Editing an antibody Fv against restriction endonuclease subunit S

The surface this antibody covers on its target, restriction endonuclease subunit S from Bacteroidaceae, spans loops, strands and helices, and mixes exposed hydrophobic side chains with polar and charged ones, several of them acidic. All structures and binding effects described here are computed estimates that experiments would have to confirm.

Target sequence: MANNNENKILNVPNLRFPEFSGEWVTKSINDLAVVIGGGTPDTTVKSYWDGEIQWFTPSEIGKNKYVDSSLRTITEVGLNNSSAKLLPPNTILLSSRATIGECSLSLRECATNQGFQCLVSKKCNVDFLYYLIQTKKKDLIRKSCGSTFLEISANEVRKIQVSVPSDVEQQKIAELLSLIDERIATQNKII

Starting antibody sequence: VH: EVQLVESGGGLVQPGGSLRLSCAASGFTFSRHSMHWVRQAPGKGLEWVASINGQIGVTYYADSVKGRFTISADTSKNTAYLQMNSLRAEDTAVYYCARMGRRSRYDSALDYWGQGTLVTVSS VL: DIQMTQSPSSLSASVGDRVTITCRASQSIGKYLAWYQQKPGKAPKLLIYSADKLQSGVPSRFSGSRSGTDFTLTISSLQPEDFATYYCQQTNYYPPYGYTFGQGTKVEIK

Structure prediction before any mutation:
Amino acid sequence: MANNNENKILNVPNLRFPEFSGEWVTKSINDLAVVIGGGTPDTTVKSYWDGEIQWFTPSEIGKNKYVDSSLRTITEVGLNNSSAKLLPPNTILLSSRATIGECSLSLRECATNQGFQCLVSKKCNVDFLYYLIQTKKKDLIRKSCGSTFLEISANEVRKIQVSVPSDVEQQKIAELLSLIDERIATQNKII
Amino acid sequence: EVQLVESGGGLVQPGGSLRLSCAASGFTFSRHSMHWVRQAPGKGLEWVASINGQIGVTYYADSVKGRFTISADTSKNTAYLQMNSLRAEDTAVYYCARMGRRSRYDSALDYWGQGTLVTVSS
Amino acid sequence: DIQMTQSPSSLSASVGDRVTITCRASQSIGKYLAWYQQKPGKAPKLLIYSADKLQSGVPSRFSGSRSGTDFTLTISSLQPEDFATYYCQQTNYYPPYGYTFGQGTKVEIK
């Protein structure tokens, strides 16, 4: 057991994968993903709204692993005339205000309001990263308490330290956690 | 109508350089990943490189890492492949293709150009 | 990179035959697999995405399936226009891997 931070990564499954022997490596979020904030097009300009681009707020994420359709949508003109950014599918929509640390995975391209610090994976299995960032909820909340608006900046998210295994092990852990999530979802539908 | 038009192919000596272009039209260029795929004469398809136009993240096949650079100019709706230190085994038809990704589950190269021939020969 | 091993390398079949082509990934790729058809002198054409989803405009005689890391393209009743080379491709759910292709399967119709 080379990585003693494994006990500090709360809710990481106690998986026994005997074929893996390598140490988990400390990385920053900046090493693993691009951190992208959001924006809100001017709400008084009708031509910015009711378009084809999904636009999420923090209240719409965190309950389910995946999100697809948002309550409000924006137009390309709204996107281009605001701080909103168009995010690809498989983006982790991470709340940076109110419900700090709650997250969901986008099923399709979308944008968000400014209450997010979204993660687009570049060097990490995205399903693994989705589960990994949730173990950092306490750290995210702690870093938010130093700001006037109780929020976490993109730079603070980038600095968060995590421990990661090899790519193959990441995939295996994510597959197990995904199966657990599917089993829970199936039980909830029965109940 | 989605169109992809490659250009910049030709004959080049080993060790030389060449820059391929892929002019795109009929879709919002910045919303798609653009890919280069090559096919040596009589051989199969080999993926070469991709770029996400929204955030600029690039990926490369091991066979071209360090020698090839993919880029995009969203203002011109054009992807590029800069090929340096060319070798005989880089001889191929080079296709430009678009990743049709509206959902995490829908990834595939749904539109292809007709290709441009690169010949690396002394 | 993830290796995609495709088999057979070629086959001959008659019109009306059921044709099966397989593709194996060197590690798990989920459902991120596409099938393409390429006719001589032409660019590839997408047939199947997400392992088992039929692309718009592709005849229903084409289907895809998955069992673990093994993927299958099936042509239920081969037609004369199905003479072509077929390729699988992993379509990368899992950075930092690329988008590797199988070696191809040439289908000849007699």

Antibody residues carry H: for the heavy chain or L: for the light chain, and target residues have no prefix. Numbering is sequential along each chain and follows no antibody scheme. Each mutant is compared with the parent sequence, meaning the best design so far.

At the start, H:Arg31 and H:Gln54 both rest on Leu86, H:Ile55 meets Ile36 and Val120, and CDR-H3 lies against Leu107. The light chain reaches Asn125 and the helical residues Asp167, Gln171 and Glu175.

The H:Gln54→Tyr mutant is predicted to be a stronger binder than the parent sequence. In CDR-H2, the glutamine packs only against Leu86. Tyrosine keeps that contact, extends along Leu87, Pro88 and Pro89, and both touches and hydrogen bonds to Glu109. A broad ring tipped with a hydroxyl probably suits this site, where a nonpolar loop runs beside a carboxylate. The edit is carried forward.

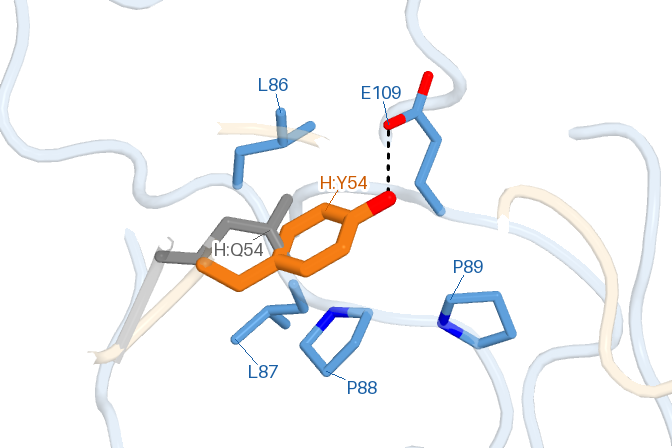
H:Gln54→Tyr, with the old side chain in gray, the new one in orange, and target residues Leu86, Leu87, Pro88, Pro89 and Glu109 in blue. Each close-up shows one of several predicted models, with close polar atoms joined by dashes; the discussion ignores those that don't recur across predictions.

The antibody bearing H:Arg31→Tyr is expected to underperform the parent sequence. This CDR-H1 arginine rests on Leu86 and forms a salt bridge with Glu109. Tyrosine touches Leu86 and Glu76 but has no charge to offer. Elsewhere, L:Tyr94 gains a hydrogen bond to Asp127 and H:Arg104 loses contact with Tyr66. The missing salt bridge is a likely cost, and arginine stays.

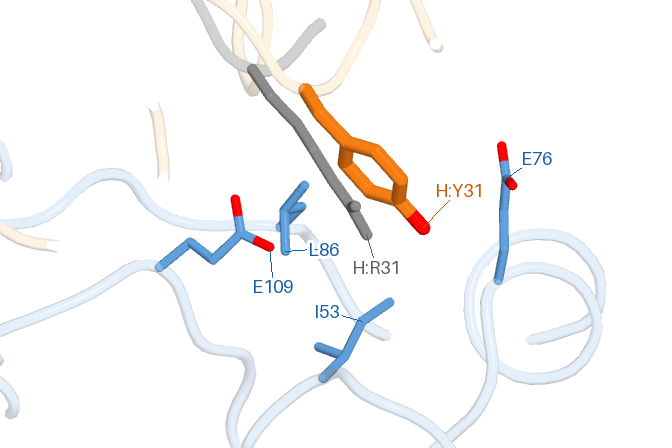
H:Arg31→Tyr beside target residues Ile53, Glu76, Leu86 and Glu109.

Introducing L:Tyr97→His leaves the predicted affinity essentially unchanged. The tyrosine, in CDR-L3, lies against Asp167 and hydrogen bonds to its backbone. Histidine keeps the packing without the bond, while L:Tyr94 picks up contacts with Asn125 and Gln171. Either the bond contributes little or those contacts offset it. The edit is not kept.

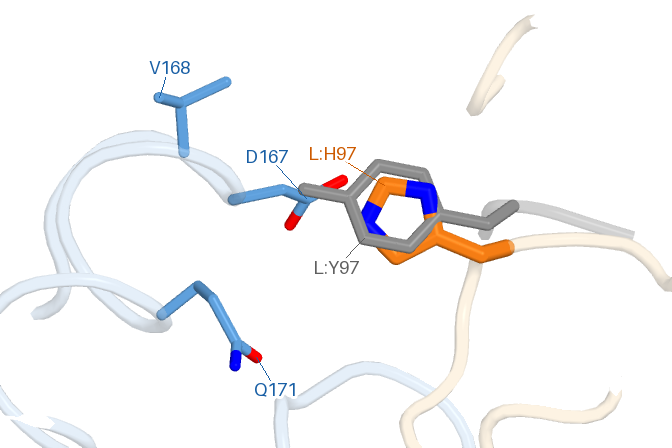
L:Tyr97→His with target residues Asp167, Val168 and Gln171.

Set against the parent sequence, the H:Arg31→Asn mutant is modelled as a weaker binder. The short, neutral asparagine only grazes Leu86 and Glu109, giving up both the packing and the salt bridge. Since tyrosine retains the Leu86 contact and also falls behind, the position appears to need a positive charge with enough reach to meet Glu109. Arginine is retained.

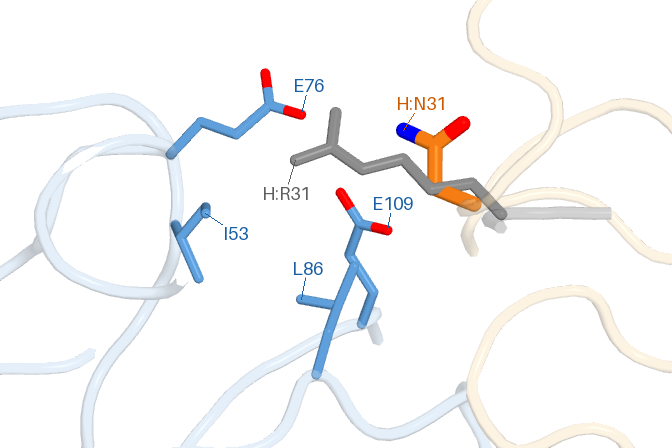
H:Arg31→Asn with target residues Ile53, Glu76, Leu86 and Glu109.

The antibody carrying H:Tyr105→Trp is predicted to perform like the parent sequence. At this CDR-H3 position tyrosine touches Leu107, and the larger indole reaches Tyr66 as well. Contacts also appear between H:Val57 and Lys122 and between L:Tyr94 and Asn125. The added packing brings no clear benefit, for reasons the contacts do not reveal, so tyrosine stays.

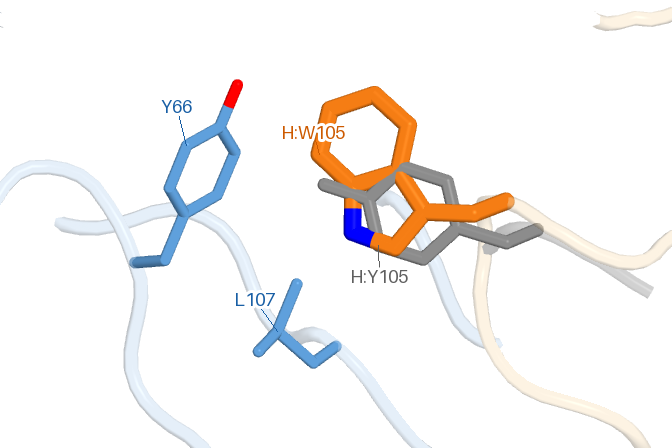
H:Tyr105→Trp next to target residues Tyr66 and Leu107.

Making the L:Gln27→Trp edit leaves the computed affinity about where it is. The CDR-L1 glutamine hydrogen bonds to Gln171, whereas tryptophan leans on Val168. L:Tyr94 also gains packing with Asn125 and a hydrogen bond to Asp127. This could be an even trade of polar for nonpolar contact, or the position may matter little. The parent sequence keeps glutamine.

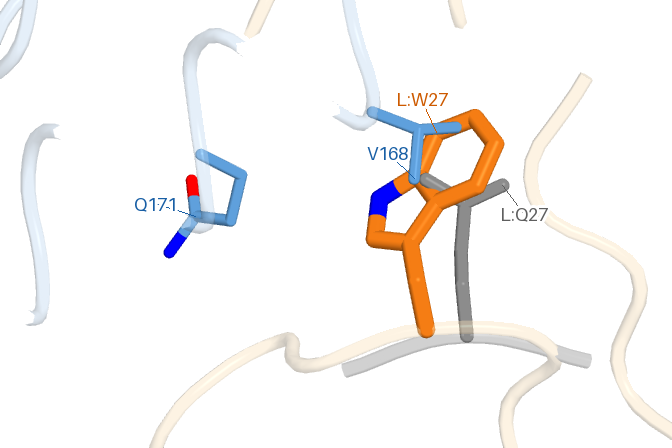
L:Gln27→Trp with target residues Val168 and Gln171.

The H:Tyr54→Arg mutant is predicted to bind more weakly than the parent sequence. Arginine still touches Leu86 but finds different partners, forming a salt bridge with Glu76, packing against Leu79 and hydrogen bonding to Asn80. It leaves Leu87, Pro88, Pro89 and Glu109, while neighbouring H:Ile55 exchanges Val34 for Pro88. A new salt bridge apparently cannot replace the ring's fit along the loop, which glutamine also lacks. Tyrosine remains.

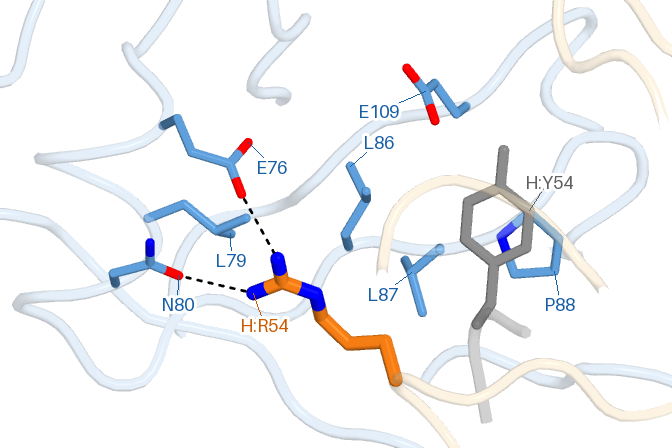
H:Tyr54→Arg among target residues Glu76, Leu79, Asn80, Leu86, Leu87, Pro88 and Glu109.

With L:Gln27→Gly, the antibody is expected to perform much like the parent sequence. Removing the side chain removes the hydrogen bond to Gln171, while L:Ser28 gains packing against Glu175. Because both glycine and tryptophan are tolerated, this side chain probably adds little to the interface. The edit is set aside.

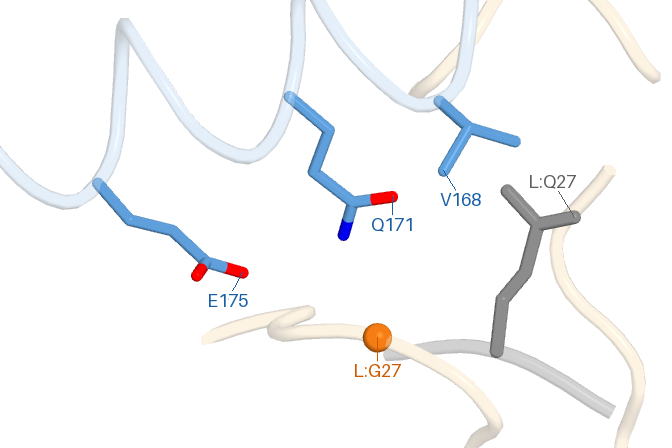
L:Gln27→Gly near target residues Val168, Gln171 and Glu175.

Introducing H:Arg104→Met makes no clear difference to the predicted affinity. This CDR-H3 arginine packs against Tyr66, Asn90 and Leu107, hydrogen bonds to Asn90 and forms a salt bridge with Asp127. Its backbone also bonds to that of Leu107. Methionine preserves only the backbone bond and the packing with Asn90 and Leu107. Elsewhere, H:Val57 meets Lys122, L:Tyr97 meets Gln171, and L:Ser28 loses its bond to Glu175. The preserved contacts may matter more here than the charge does. Arginine stays.

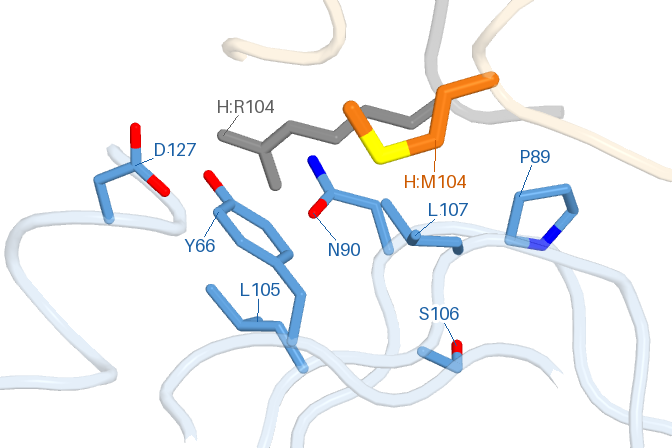
H:Arg104→Met with target residues including Tyr66, Asn90, Leu107 and Asp127.

The H:Val57→Leu mutant is computed to be a stronger binder than the parent sequence. Valine in CDR-H2 scarcely reaches Val34 and Lys122, while leucine packs against both. Its extra length plausibly closes a gap to the target valine and the hydrocarbon part of the lysine. The light chain also adjusts: L:Gln27 gains Val168, L:Tyr94 gains Cys124 and Asn125, and L:Pro96 loses Asp167. Leucine joins the parent sequence.

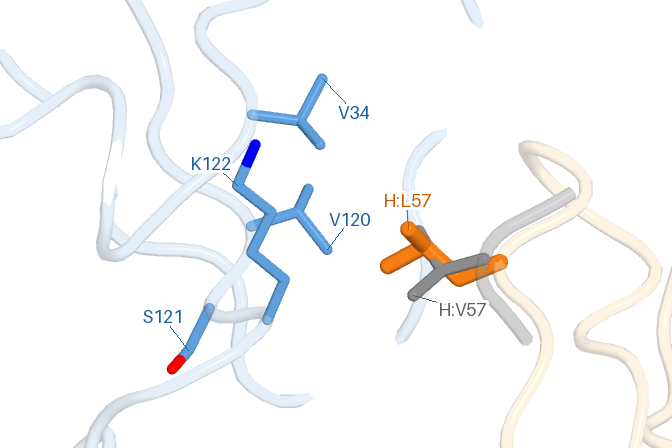
H:Val57→Leu with target residues Val34, Val120, Ser121 and Lys122.

The antibody bearing L:Tyr94→Arg is predicted to underperform the parent sequence. This CDR-L3 tyrosine now packs against Cys124, Asn125 and Asp167, and hydrogen bonds to Asp167, Gln170 and the Asn125 backbone. Arginine replaces all this with a salt bridge to Asp167 and contact with Gln171. Meanwhile H:Arg101 pairs with Glu109, and L:Tyr93 shifts its hydrogen bond from Asp127 to the Ser121 backbone. Leaving the loop around Asn125 seems to cost more than the charge pairs return, and the edit is dropped.

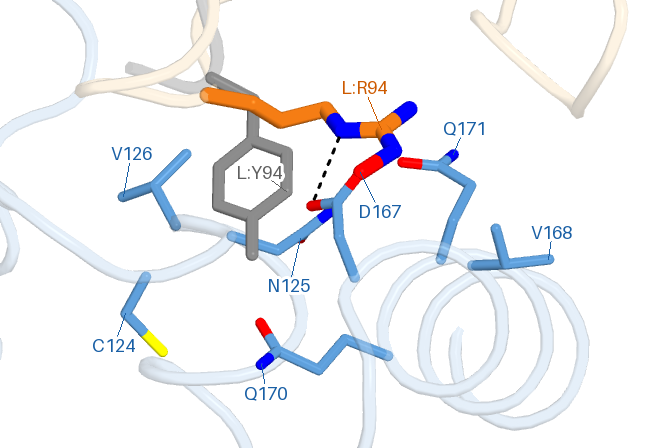
L:Tyr94→Arg with target residues including Cys124, Asn125, Asp167, Gln170 and Gln171.

Introducing H:Ser33→Asp increases the predicted affinity. Neither residue makes a lasting contact with the target from this CDR-H1 position, and the only change elsewhere is that H:Tyr54 loses touch with Pro89. The contacts therefore do not explain the gain, although an indirect effect on loop shape or charge balance is possible. The edit is carried forward.

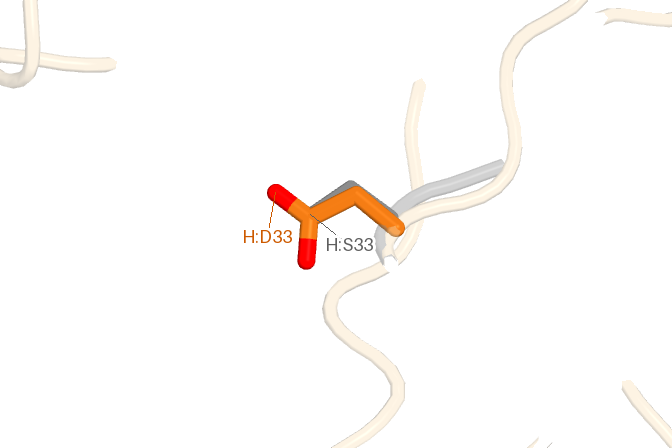
H:Ser33→Asp, with no target residue near enough to be shown.

The L:Tyr32→Phe mutant is modelled as binding about as well as the parent sequence. The edit removes a hydroxyl in CDR-L1, where neither ring consistently touches the target. H:Tyr54 regains Pro89 and H:Tyr105 meets Leu107, without evident benefit. The hydroxyl appears dispensable, but with nothing gained the parent sequence keeps tyrosine.

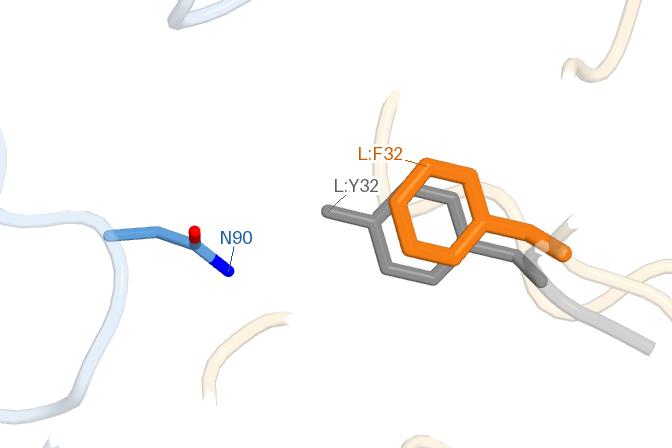
L:Tyr32→Phe with target residue Asn90.

The antibody carrying H:Ser103→Gly is expected to match the parent sequence. Serine and glycine both merely brush Pro89 and Leu107 from CDR-H3, and L:Tyr93 loses its contact with Asn90. The serine side chain presumably has little interaction to lose. The edit is not adopted.

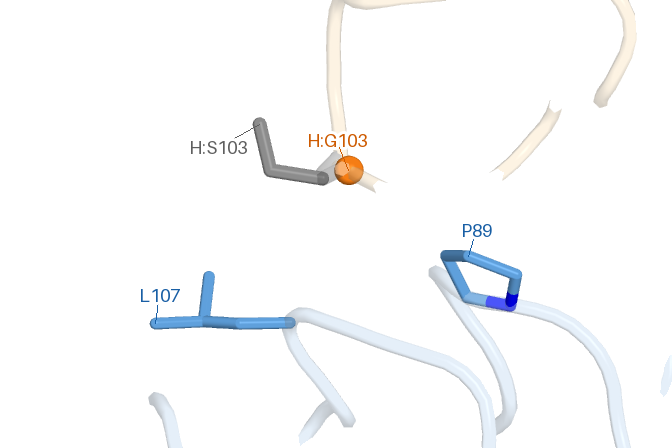
H:Ser103→Gly beside target residues Pro89 and Leu107.

Introducing L:Tyr97→Met leaves the computed affinity much the same. Tyrosine packs against Asp167 and hydrogen bonds to it, while methionine hardly reaches it. H:Tyr59 gains a bond to the Lys122 backbone, L:Tyr94 forms a backbone bond with Val126, and L:Pro95 meets Cys124. Against that, L:Tyr93 loses packing with Asn90 and L:Tyr94 with Asn125. Together with the histidine mutant, this suggests that the interface can adjust to changes here. Tyrosine stays.

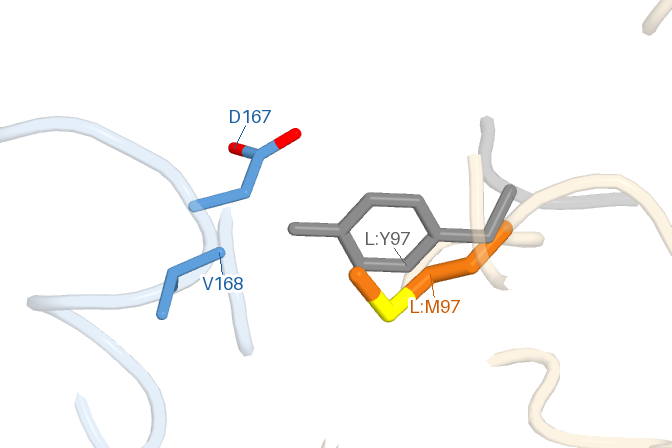
L:Tyr97→Met with target residues Asp167 and Val168.

Compared with the parent sequence, the L:Tyr94→Trp mutant is predicted to be an equivalent binder. Tyrosine touches Cys124, Asn125 and Asp167 and hydrogen bonds to Asp167, whereas tryptophan keeps only the Asn125 contact. The hydroxyl thus seems unnecessary, and the contrast with arginine hints that an aromatic ring near this loop is what counts. The edit is not kept.

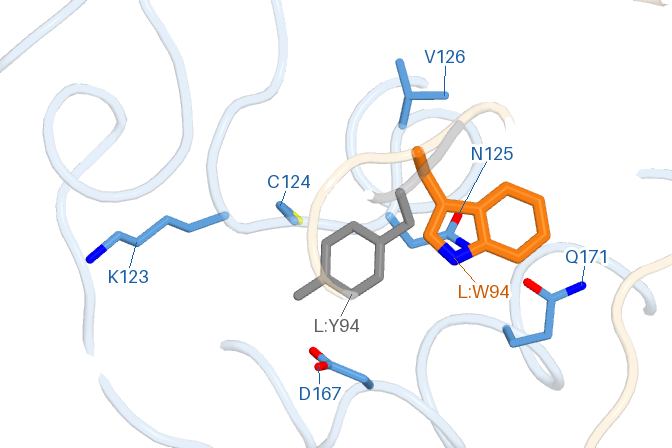
L:Tyr94→Trp with target residues including Cys124, Asn125 and Asp167.

The antibody bearing L:Tyr32→Arg is computed to perform like the parent sequence. Arginine, like tyrosine and phenylalanine, makes no persistent contact with the target, which probably explains why even an added charge is tolerated. The parent sequence is unchanged.

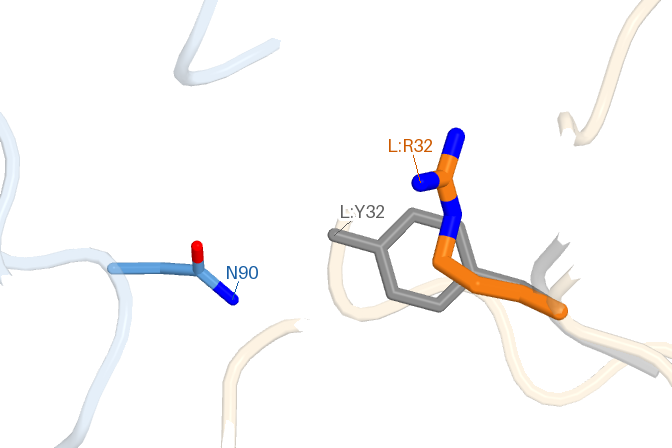
L:Tyr32→Arg with target residue Asn90.

The best design overall combines H:Gln54→Tyr, H:Val57→Leu and H:Ser33→Asp with the original light chain. It is predicted to be a far better binder than the starting antibody, and its interface is modelled with confidence.

Final antibody sequence: VH: EVQLVESGGGLVQPGGSLRLSCAASGFTFSRHDMHWVRQAPGKGLEWVASINGYIGLTYYADSVKGRFTISADTSKNTAYLQMNSLRAEDTAVYYCARMGRRSRYDSALDYWGQGTLVTVSS VL: DIQMTQSPSSLSASVGDRVTITCRASQSIGKYLAWYQQKPGKAPKLLIYSADKLQSGVPSRFSGSRSGTDFTLTISSLQPEDFATYYCQQTNYYPPYGYTFGQGTKVEIK

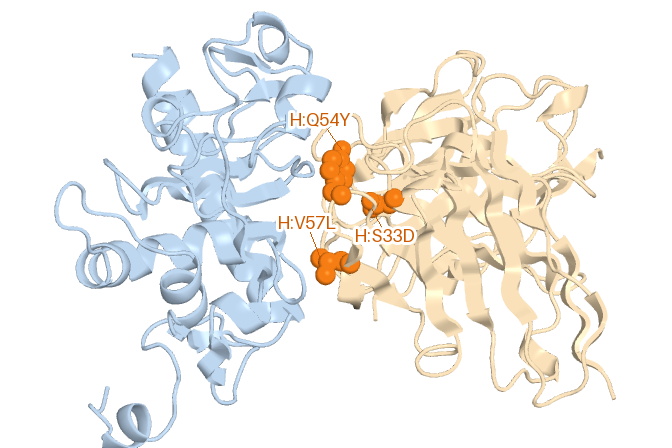
The final complex, with the target in pale blue, the antibody in pale orange, and side chains that differ from the start as orange spheres.

For this target, the predictions favor a CDR-H2 that covers the exposed nonpolar surface. H:Tyr54 lies along Leu86, Leu87 and Pro88 and bonds to Glu109, H:Ile55 sits on Val34, Ile36 and Val120, and H:Leu57 reaches Val34 and Lys122. They also favor the long, positive H:Arg31, which in the final design pairs with both Glu76 and Glu109, and an aromatic ring like that of L:Tyr94 beside Asn125. H:Asp33 is preferred for reasons that remain unclear. H:Arg104 supplies packing and a backbone bond to Leu107, though methionine serves about equally well.

The substitutions tried at L:Gln27, L:Tyr32, L:Tyr97, H:Ser103 and H:Tyr105 make little predicted difference. The predictions argue against neutral replacements for H:Arg31, and against trading the ring of H:Tyr54 or L:Tyr94 for arginine, even though acidic partners lie within reach.